The face of the iron transporter FeoA from Bacillota that this nanobody covered was a patch of strands and loops. Greasy side chains made up much of it, with polar asparagines and a glutamine among them and an arginine and a cysteine toward one side. FeoA is a small bacterial protein associated with ferrous iron uptake. Everything below, structures and outcomes alike, was computed; nothing was measured.

Target, FeoA: MTLSTLKKGESALILDFKDLSDSFSRRLYDVGISIGSEVTMLNILNFGQLFYISIDDVDFCIRKQDAKRITVEKI

Starting nanobody: QVQLQESGGGLVQAGGSLRLSCAASGNINSNYPRGWYRQAPGKEREFVAGIFGDILMYADSVKGRFTISRDNAKNTVYLQMNSLKPEDTAVYYCAAEHILRDELYWGQGTQVTVSS

A model of the two together, with the target as the first chain:
Amino acid sequence: MTLSTLKKGESALILDFKDLSDSFSRRLYDVGISIGSEVTMLNILNFGQLFYISIDDVDFCIRKQDAKRITVEKI
Amino acid sequence: QVQLQESGGGLVQAGGSLRLSCAASGNINSNYPRGWYRQAPGKEREFVAGIFGDILMYADSVKGRFTISRDNAKNTVYLQMNSLKPEDTAVYYCAAEHILRDELYWGQGTQVTVSS
Repeated sequence: MTLSTLKKGESALILDFKDLSDSFSRRLYDVGISIGSEVTMLNILNFGQLFYISIDDVDFCIRKQDAKRITVEKI
Repeated sequence: QVQLQESGGGLVQAGGSLRLSCAASGNINSNYPRGWYRQAPGKEREFVAGIFGDILMYADSVKGRFTISRDNAKNTVYLQMNSLKPEDTAVYYCAAEHILRDELYWGQGTQVTVSS
């Protein structure tokens, strides 16, 4: 499944990244996020267009199109 | 209570431009993603554009034609609509949502009509 299908309050492990832009990949690298990181969906906003998430206790907002590029396994 | 006030709607010819404004009460601060939505007769309300910090979002149907922006001093969000098409005809609503709390506020809507 992708991160874009994770529901509010659910947690998942990051398995893979698909077709990430260089800028988005750099953001993930800069905060130490990698395959095996745990993500939690904190809130879903703007009719599903904006996601507020926590990865290893770091909070992020990401767009739906970027969340679709992240493969996860629900836990 | 929290209030959102849209302005700038009207009648315009195809290919024309309009700028919508959405002023918010002071209780809506930087922790509230802001967005524009629209609803044509007989259709469901759909997302148009959103802004949160430096994150900008656009529906595919408006990319390259519409620009969302924000004036923090006025607590106002704008939607610049260029190259308007008859398909853009709808009531346009602004909204504000708290990033975490279950708070969602809507404006009253402003009509945009694009004639051929």

Residues are numbered sequentially along each chain, so nanobody numbers may differ from standard antibody schemes.

In the starting model, the binder's CDR3 lay along the target's L45, N46 and Y52. E97 packed on L45 and its side chain hydrogen-bonded to the backbone of N46, I99 used its own backbone to bond to N43, and L100 rested on Y52. CDR2 supplied F52, I55 and M57, which covered the target's L50, C61 and R63. P33 in CDR1 also touched L50, while framework residues Y37, R45, F47 and W106 gathered around the target's N46, F47 and Q49.

The first candidate combined E97→N with L100→I, both in CDR3. The pair was predicted to be damaging, though not severely. E97 had packed on the target's L45 and bonded to the backbone of N46; N97 kept the packing but lost the bond. I100 still packed on Y52 and added a backbone bond to N43. A likely reason is that the shorter, uncharged asparagine could not replace the glutamate's polar contact. The starting design remained the running best.

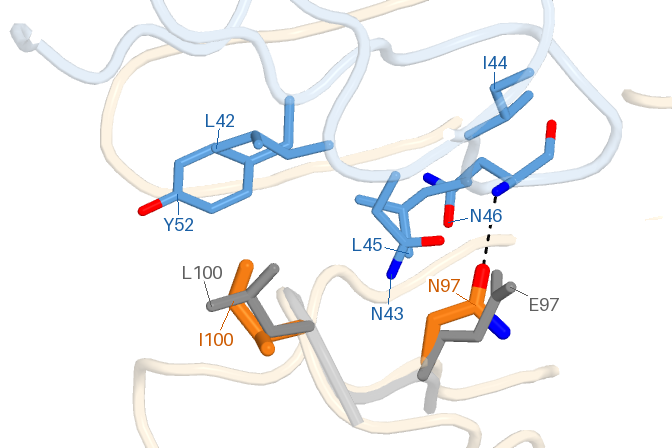
E97→N and L100→I beside the target's L45, N46 and Y52, with the old side chains in gray, the new ones in orange and the target's residues in blue. Only one of the repeated predictions is pictured each time, with dashes for its possible hydrogen bonds; the description keeps to bonds found in a majority of the models.

Next came P33→V in CDR1 with L100→R in CDR3. Together they were predicted to be tolerated, with no clear change. P33 had touched only the target's L50, whereas V33 also reached L45 and N46. R100 kept the contact with Y52 that L100 had made. Elsewhere, Y37 exchanged packing on N46 for a hydrogen bond to it, and I99 lost its packing on Y52 and C61. These gains and losses may have offset one another. The start was retained.

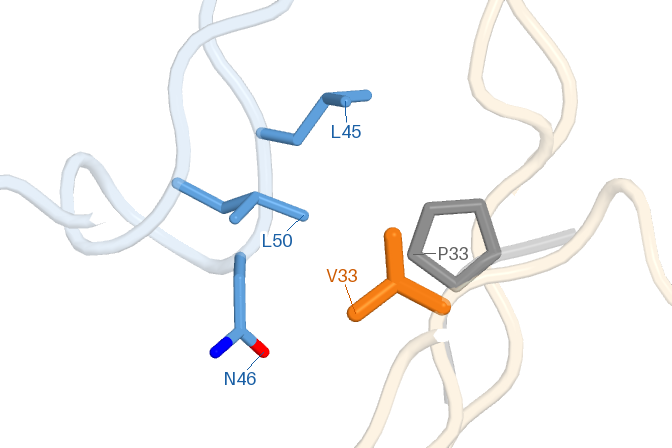
P33→V near the target's L45, N46 and L50.

In CDR2, G50→S was paired with I55→V. This candidate was predicted to be strongly damaging. G50 had sat close to the target's N46 with little real contact, and I55 had packed on L50, C61 and R63. The model gave no trustworthy placement for the changed binder, so its contacts cannot explain the loss. Nor could the fault be assigned to either mutation, and the start was kept.

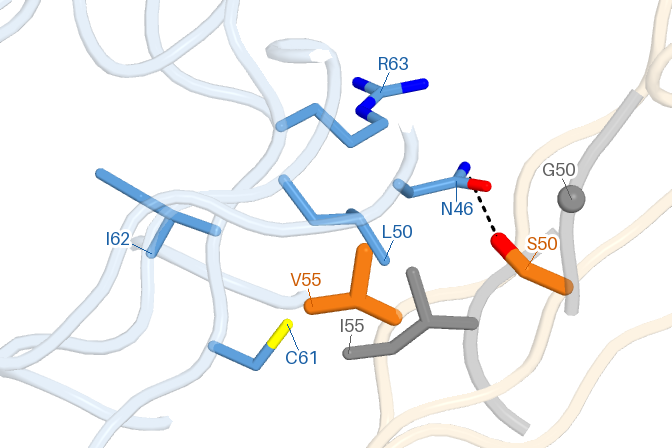
G50→S and I55→V near the target's N46, L50, C61 and R63.

Two positively charged side chains entered CDR3 in the following candidate, E97→R and L100→K. The pair was predicted to be strongly damaging. E97 had offered an acidic side chain to the backbone of the target's N46 while packing on L45, and L100 had packed on Y52. No reliable new arrangement emerged. Reversing the charge at 97 probably removed a favorable polar match, but the share owed to L100→K stayed unknown. The starting design stood.

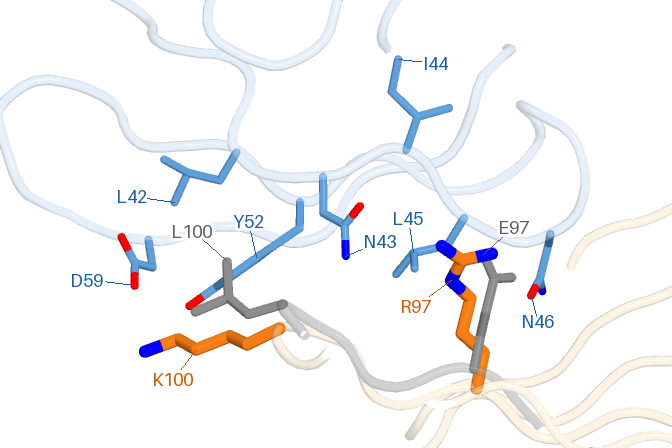
E97→R and L100→K around the target's L45, N46, Y52 and D59.

G50→P and M57→W then changed CDR2 at two points. The combination was predicted to be strongly damaging. G50 had lain near the target's N46, and M57 had packed on Q49, L50 and R63. With no dependable pose for the variant, the contacts left the result unexplained. Proline's rigidity and tryptophan's bulk are both plausible culprits, and this pairing did not separate them. The start remained the reference.

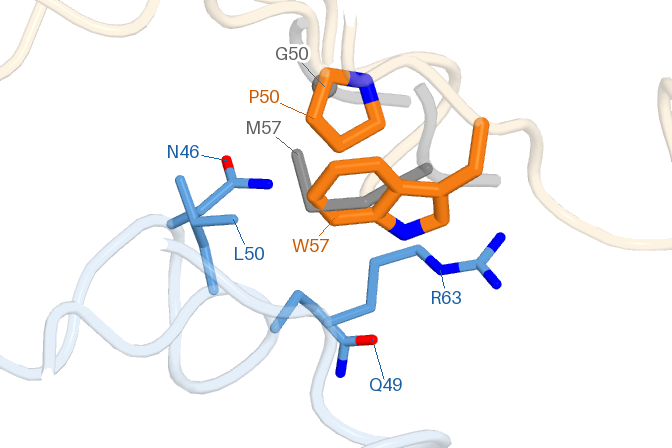
G50→P and M57→W near the target's N46, Q49, L50 and R63.

The next CDR3 pair was E97→K with L100→Y. It too was predicted to be strongly damaging. The glutamate's contacts with the target's L45 and N46, and the leucine's with Y52, were the ones at stake, and the model could not place their replacements with confidence. Swapping an acid for a base at 97 was again a likely contributor, while the effect of the larger, aromatic tyrosine could not be judged separately. Nothing was carried forward.

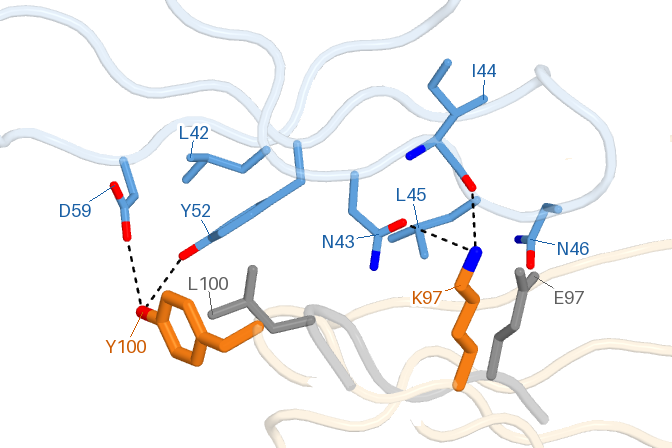
E97→K and L100→Y around the target's L45, N46, Y52 and D59.

P33→V returned, this time alongside M57→V in CDR2. The pair was predicted to be advantageous and became the running best. V33 packed on the target's L45 and L50, where P33 had touched L50 alone. V57 gave up M57's contacts with Q49 and L50 but stayed on R63. Y37 now hydrogen-bonded to N46 instead of packing on it, H98 gained a backbone bond to N43, and L100 reached L42; F52 and I55 let go of L50. The smaller valine at 57 may have allowed a better overall fit, although the two mutations were not tested apart.

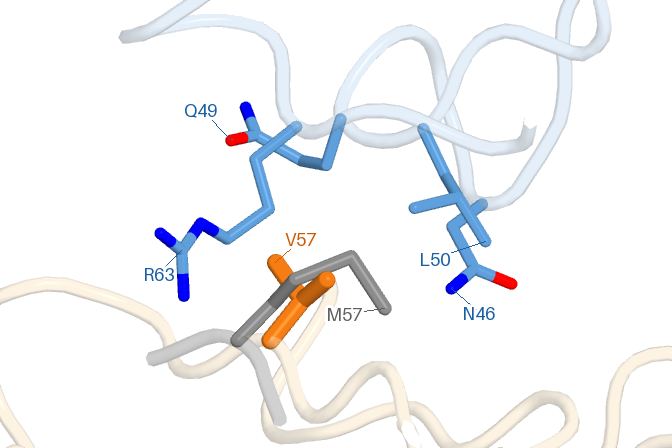
M57→V near the target's Q49, L50 and R63.

From that design, F52→W and I55→W placed two large aromatic side chains in CDR2. They were predicted to be strongly damaging. Both original residues had been packing on the target's C61. The altered binder had no convincing pose, so the contacts it might have made are unknown. Excess bulk in a region already occupied by hydrophobic side chains is a reasonable suspicion. The V33 and V57 design was kept.

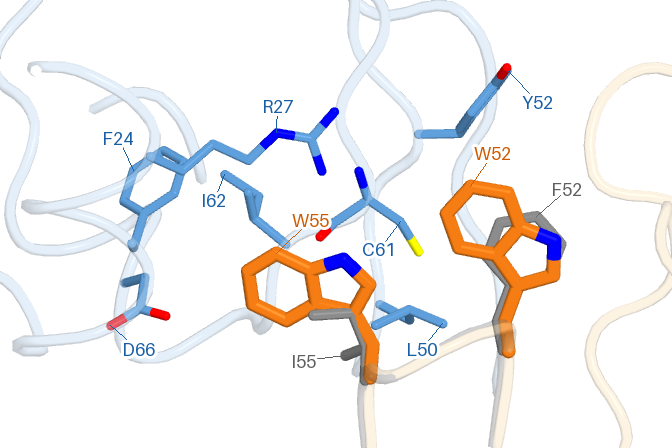
F52→W and I55→W laid onto the earlier design's pose, near the target's L50, Y52 and C61.

E97→H and H98→F altered neighboring CDR3 positions. The change was predicted to be strongly damaging. E97 had packed on the target's L45 and bonded to the backbone of N46, while H98 had bonded to N43 through its own backbone. The model lost confidence in where the binder sat. Loss of the acidic side chain at 97 may have contributed, but H98→F was confounded with it. The running best did not change.

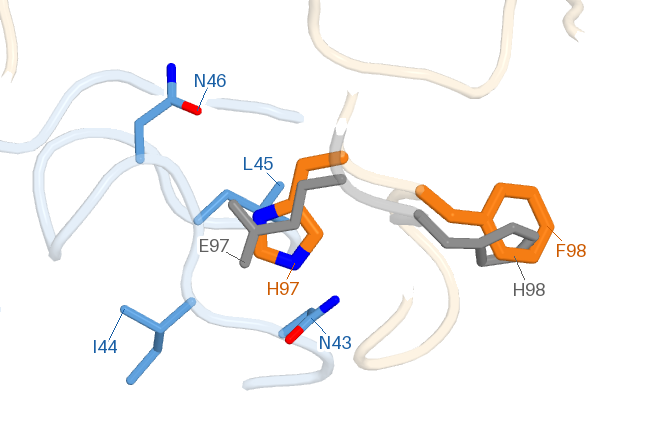
E97→H and H98→F near the target's N43, L45 and N46.

G50→S came back with a different partner, L100→G. The pair was predicted to be strongly damaging. Here the contacts were legible: S50 gained a hydrogen bond to the target's N46, but G100 lost the packing that L100 had made on L42 and Y52, keeping only a faint touch near N43. The backbone bond from H98 to N43 also vanished. Glycine has no side chain to fill a greasy contact, which probably outweighed the new polar one. The running best stayed in place.

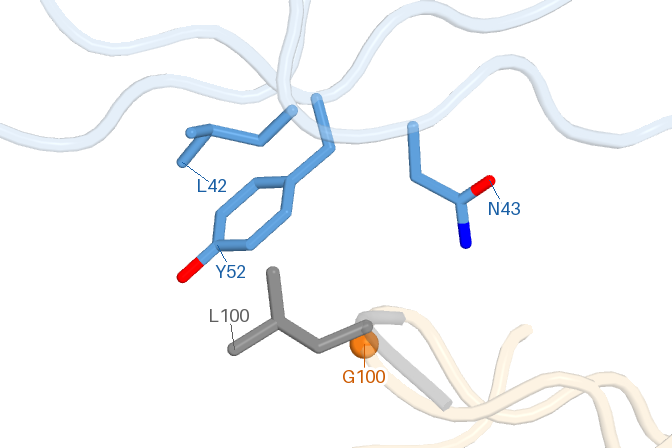
L100→G near the target's L42, N43 and Y52.

CDR2 was then changed by G50→Y and I55→M. This candidate was predicted to be strongly damaging, despite some added contact. Y50 hydrogen-bonded to the target's N46 and packed on L50, and M55 still packed on C61 as I55 had. Yet the whole binder shifted: F47 left N46 and Q49, H98 lost its backbone bond to N43, and F52 moved onto Y52. The bulk of a tyrosine in place of glycine may have forced that shift. The earlier design was retained.

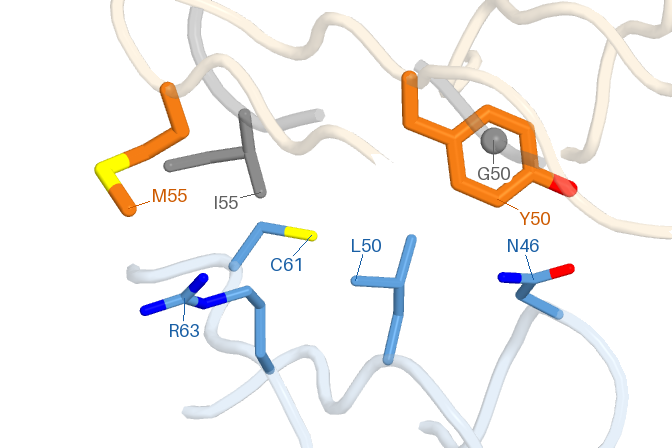
G50→Y and I55→M near the target's N46, L50, C61 and R63.

F52→H was joined by V57→M, which restored the starting residue at 57. The pair was predicted to be strongly damaging. H52 packed on the target's L50 as well as C61, and M57 regained Q49 and L50 while holding R63. V33 and I55 also picked up contacts, but H98 lost its backbone bond to N43 and L100 came away from L42. More contact around L50 therefore did not mean a better prediction; the more polar histidine may have suited this greasy spot poorly. V57 and F52 were kept.

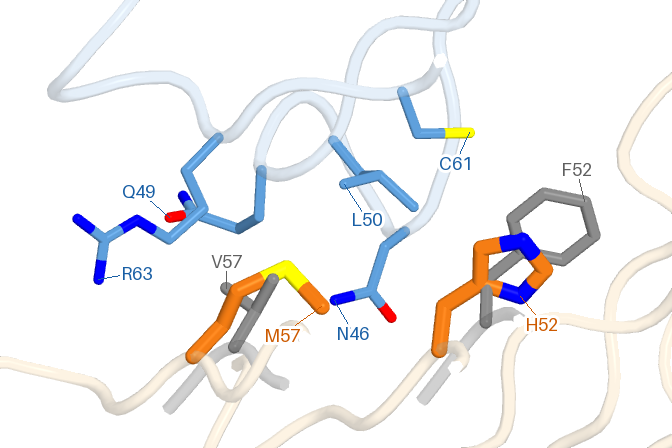
F52→H and V57→M near the target's Q49, L50, C61 and R63.

E97→R and L100→K were tried again, now on the improved background. They were once more predicted to be strongly damaging. E97 still held the target's L45 and the backbone of N46, and L100 now packed on both L42 and Y52. As before, no credible placement was found for the replacements. The changed background had not rescued the pair, which fits a charge mismatch at 97 without proving it. The running best was unaltered.

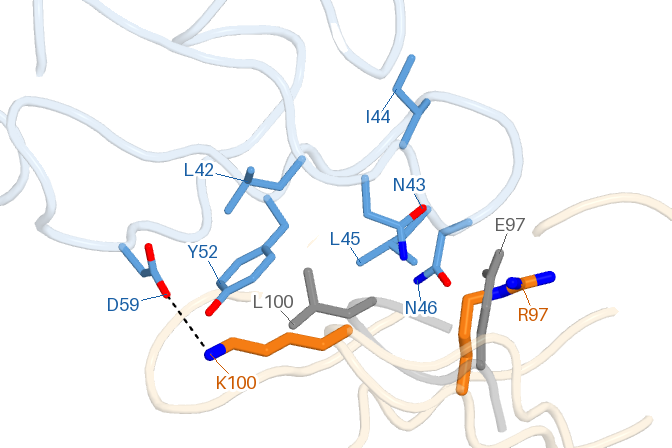
E97→R and L100→K on the later background, around the target's L42, L45, N46 and Y52.

V33→P, a return to the starting residue, was combined with H98→S. The result was predicted to be strongly damaging. V33 had packed on the target's L45 and L50, and H98 had supplied a backbone bond to N43. The variant had no settled pose. Since P33 had been present in the workable starting design, H98→S or the combination is the likelier source of so large a loss. V33 and H98 stayed.

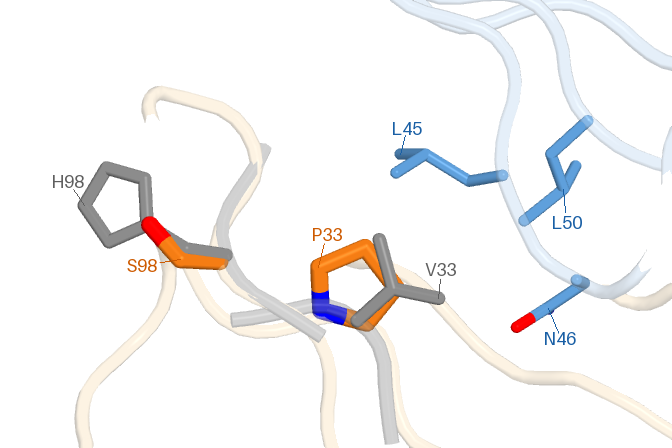
V33→P and H98→S near the target's L45, N46 and L50.

I55→V reappeared, paired with L104→S in CDR3. This candidate was predicted to be advantageous and replaced the running best. I55 had packed on the target's C61; V55 packed on R63 instead. Position 104 had no steady target contact before or after. Y37 regained packing on N46, and the binder's F47 now met the target's F47. The slimmer valine may have eased the fit in CDR2, but any indirect contribution from L104→S was not isolated.

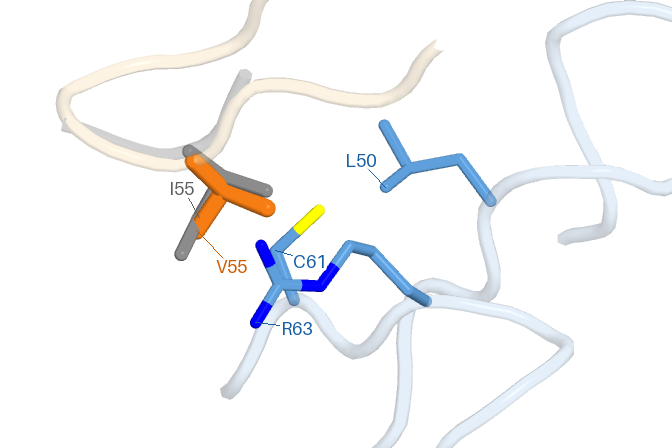
I55→V near the target's L50, C61 and R63.

V33→A and V55→I followed, the second undoing the latest change at 55. They were predicted to be tolerated, leaving the ranking about level. A33 kept contact with the target's L45 but lost L50, while I55 touched both C61 and R63. R45 also packed on the target's F47. The smaller alanine's lost contact may have been balanced by the larger isoleucine's gain. With no clear advantage, V33 and V55 were retained.

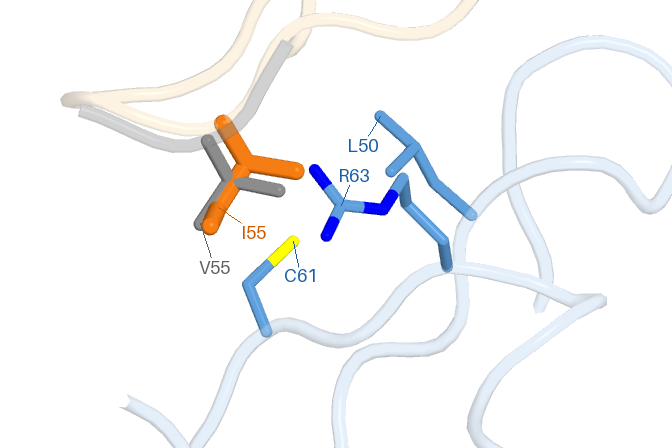
V55→I near the target's L50, C61 and R63.

The overall best was therefore the design carrying P33→V, I55→V, M57→V and L104→S, predicted to be far better than the start, with moderate confidence in its modelled interface.

Final nanobody: QVQLQESGGGLVQAGGSLRLSCAASGNINSNYVRGWYRQAPGKEREFVAGIFGDVLVYADSVKGRFTISRDNAKNTVYLQMNSLKPEDTAVYYCAAEHILRDESYWGQGTQVTVSS

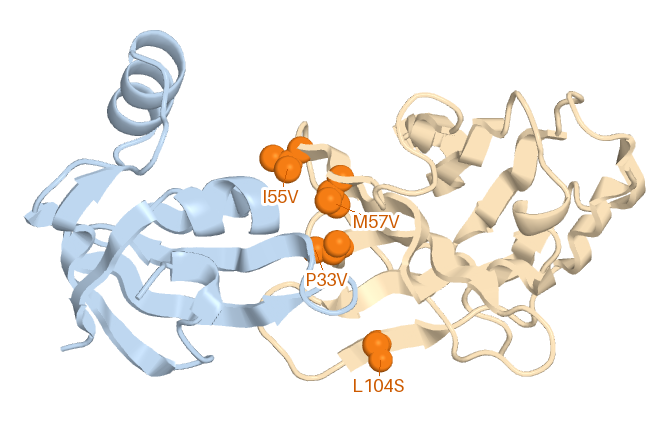
The whole final complex, with the target in pale blue, the binder in pale orange and the side chains that differ from the start as orange spheres.

For this target, the predictions favored an acidic residue at 97, where glutamate packed on L45 and hydrogen-bonded to N46. Every replacement tried there lost, although always with a second mutation. Beside it, the backbones of H98 and I99 bonded to N43, so changes that disturb this stretch deserve caution. Leucine at 100 suited the greasy contact with L42 and Y52; glycine gave that contact up, while arginine was tolerated in one pairing, so positive charge there is not excluded.

In CDR2, F52 was best left as a medium-sized aromatic, since neither tryptophan nor histidine succeeded in its pair. Compact hydrophobic side chains were favored at 55 and 57, near C61 and R63. Valine appeared at both in the final design, but isoleucine at 55 remained acceptable. Glycine at 50 was the safest choice: serine, proline and tyrosine all fell in losing pairs, even when new contacts to N46 appeared. At 33, a small hydrophobic residue facing L45 and L50 worked, with valine favored and alanine tolerated in combination. The framework residues Y37, F47 and W106 supported the interface around N46 and F47 and were never varied, so the predictions offer no reason to change them.

The main things to avoid were basic side chains at 97, large aromatics crowded into CDR2, and judging a mutation by added contact alone.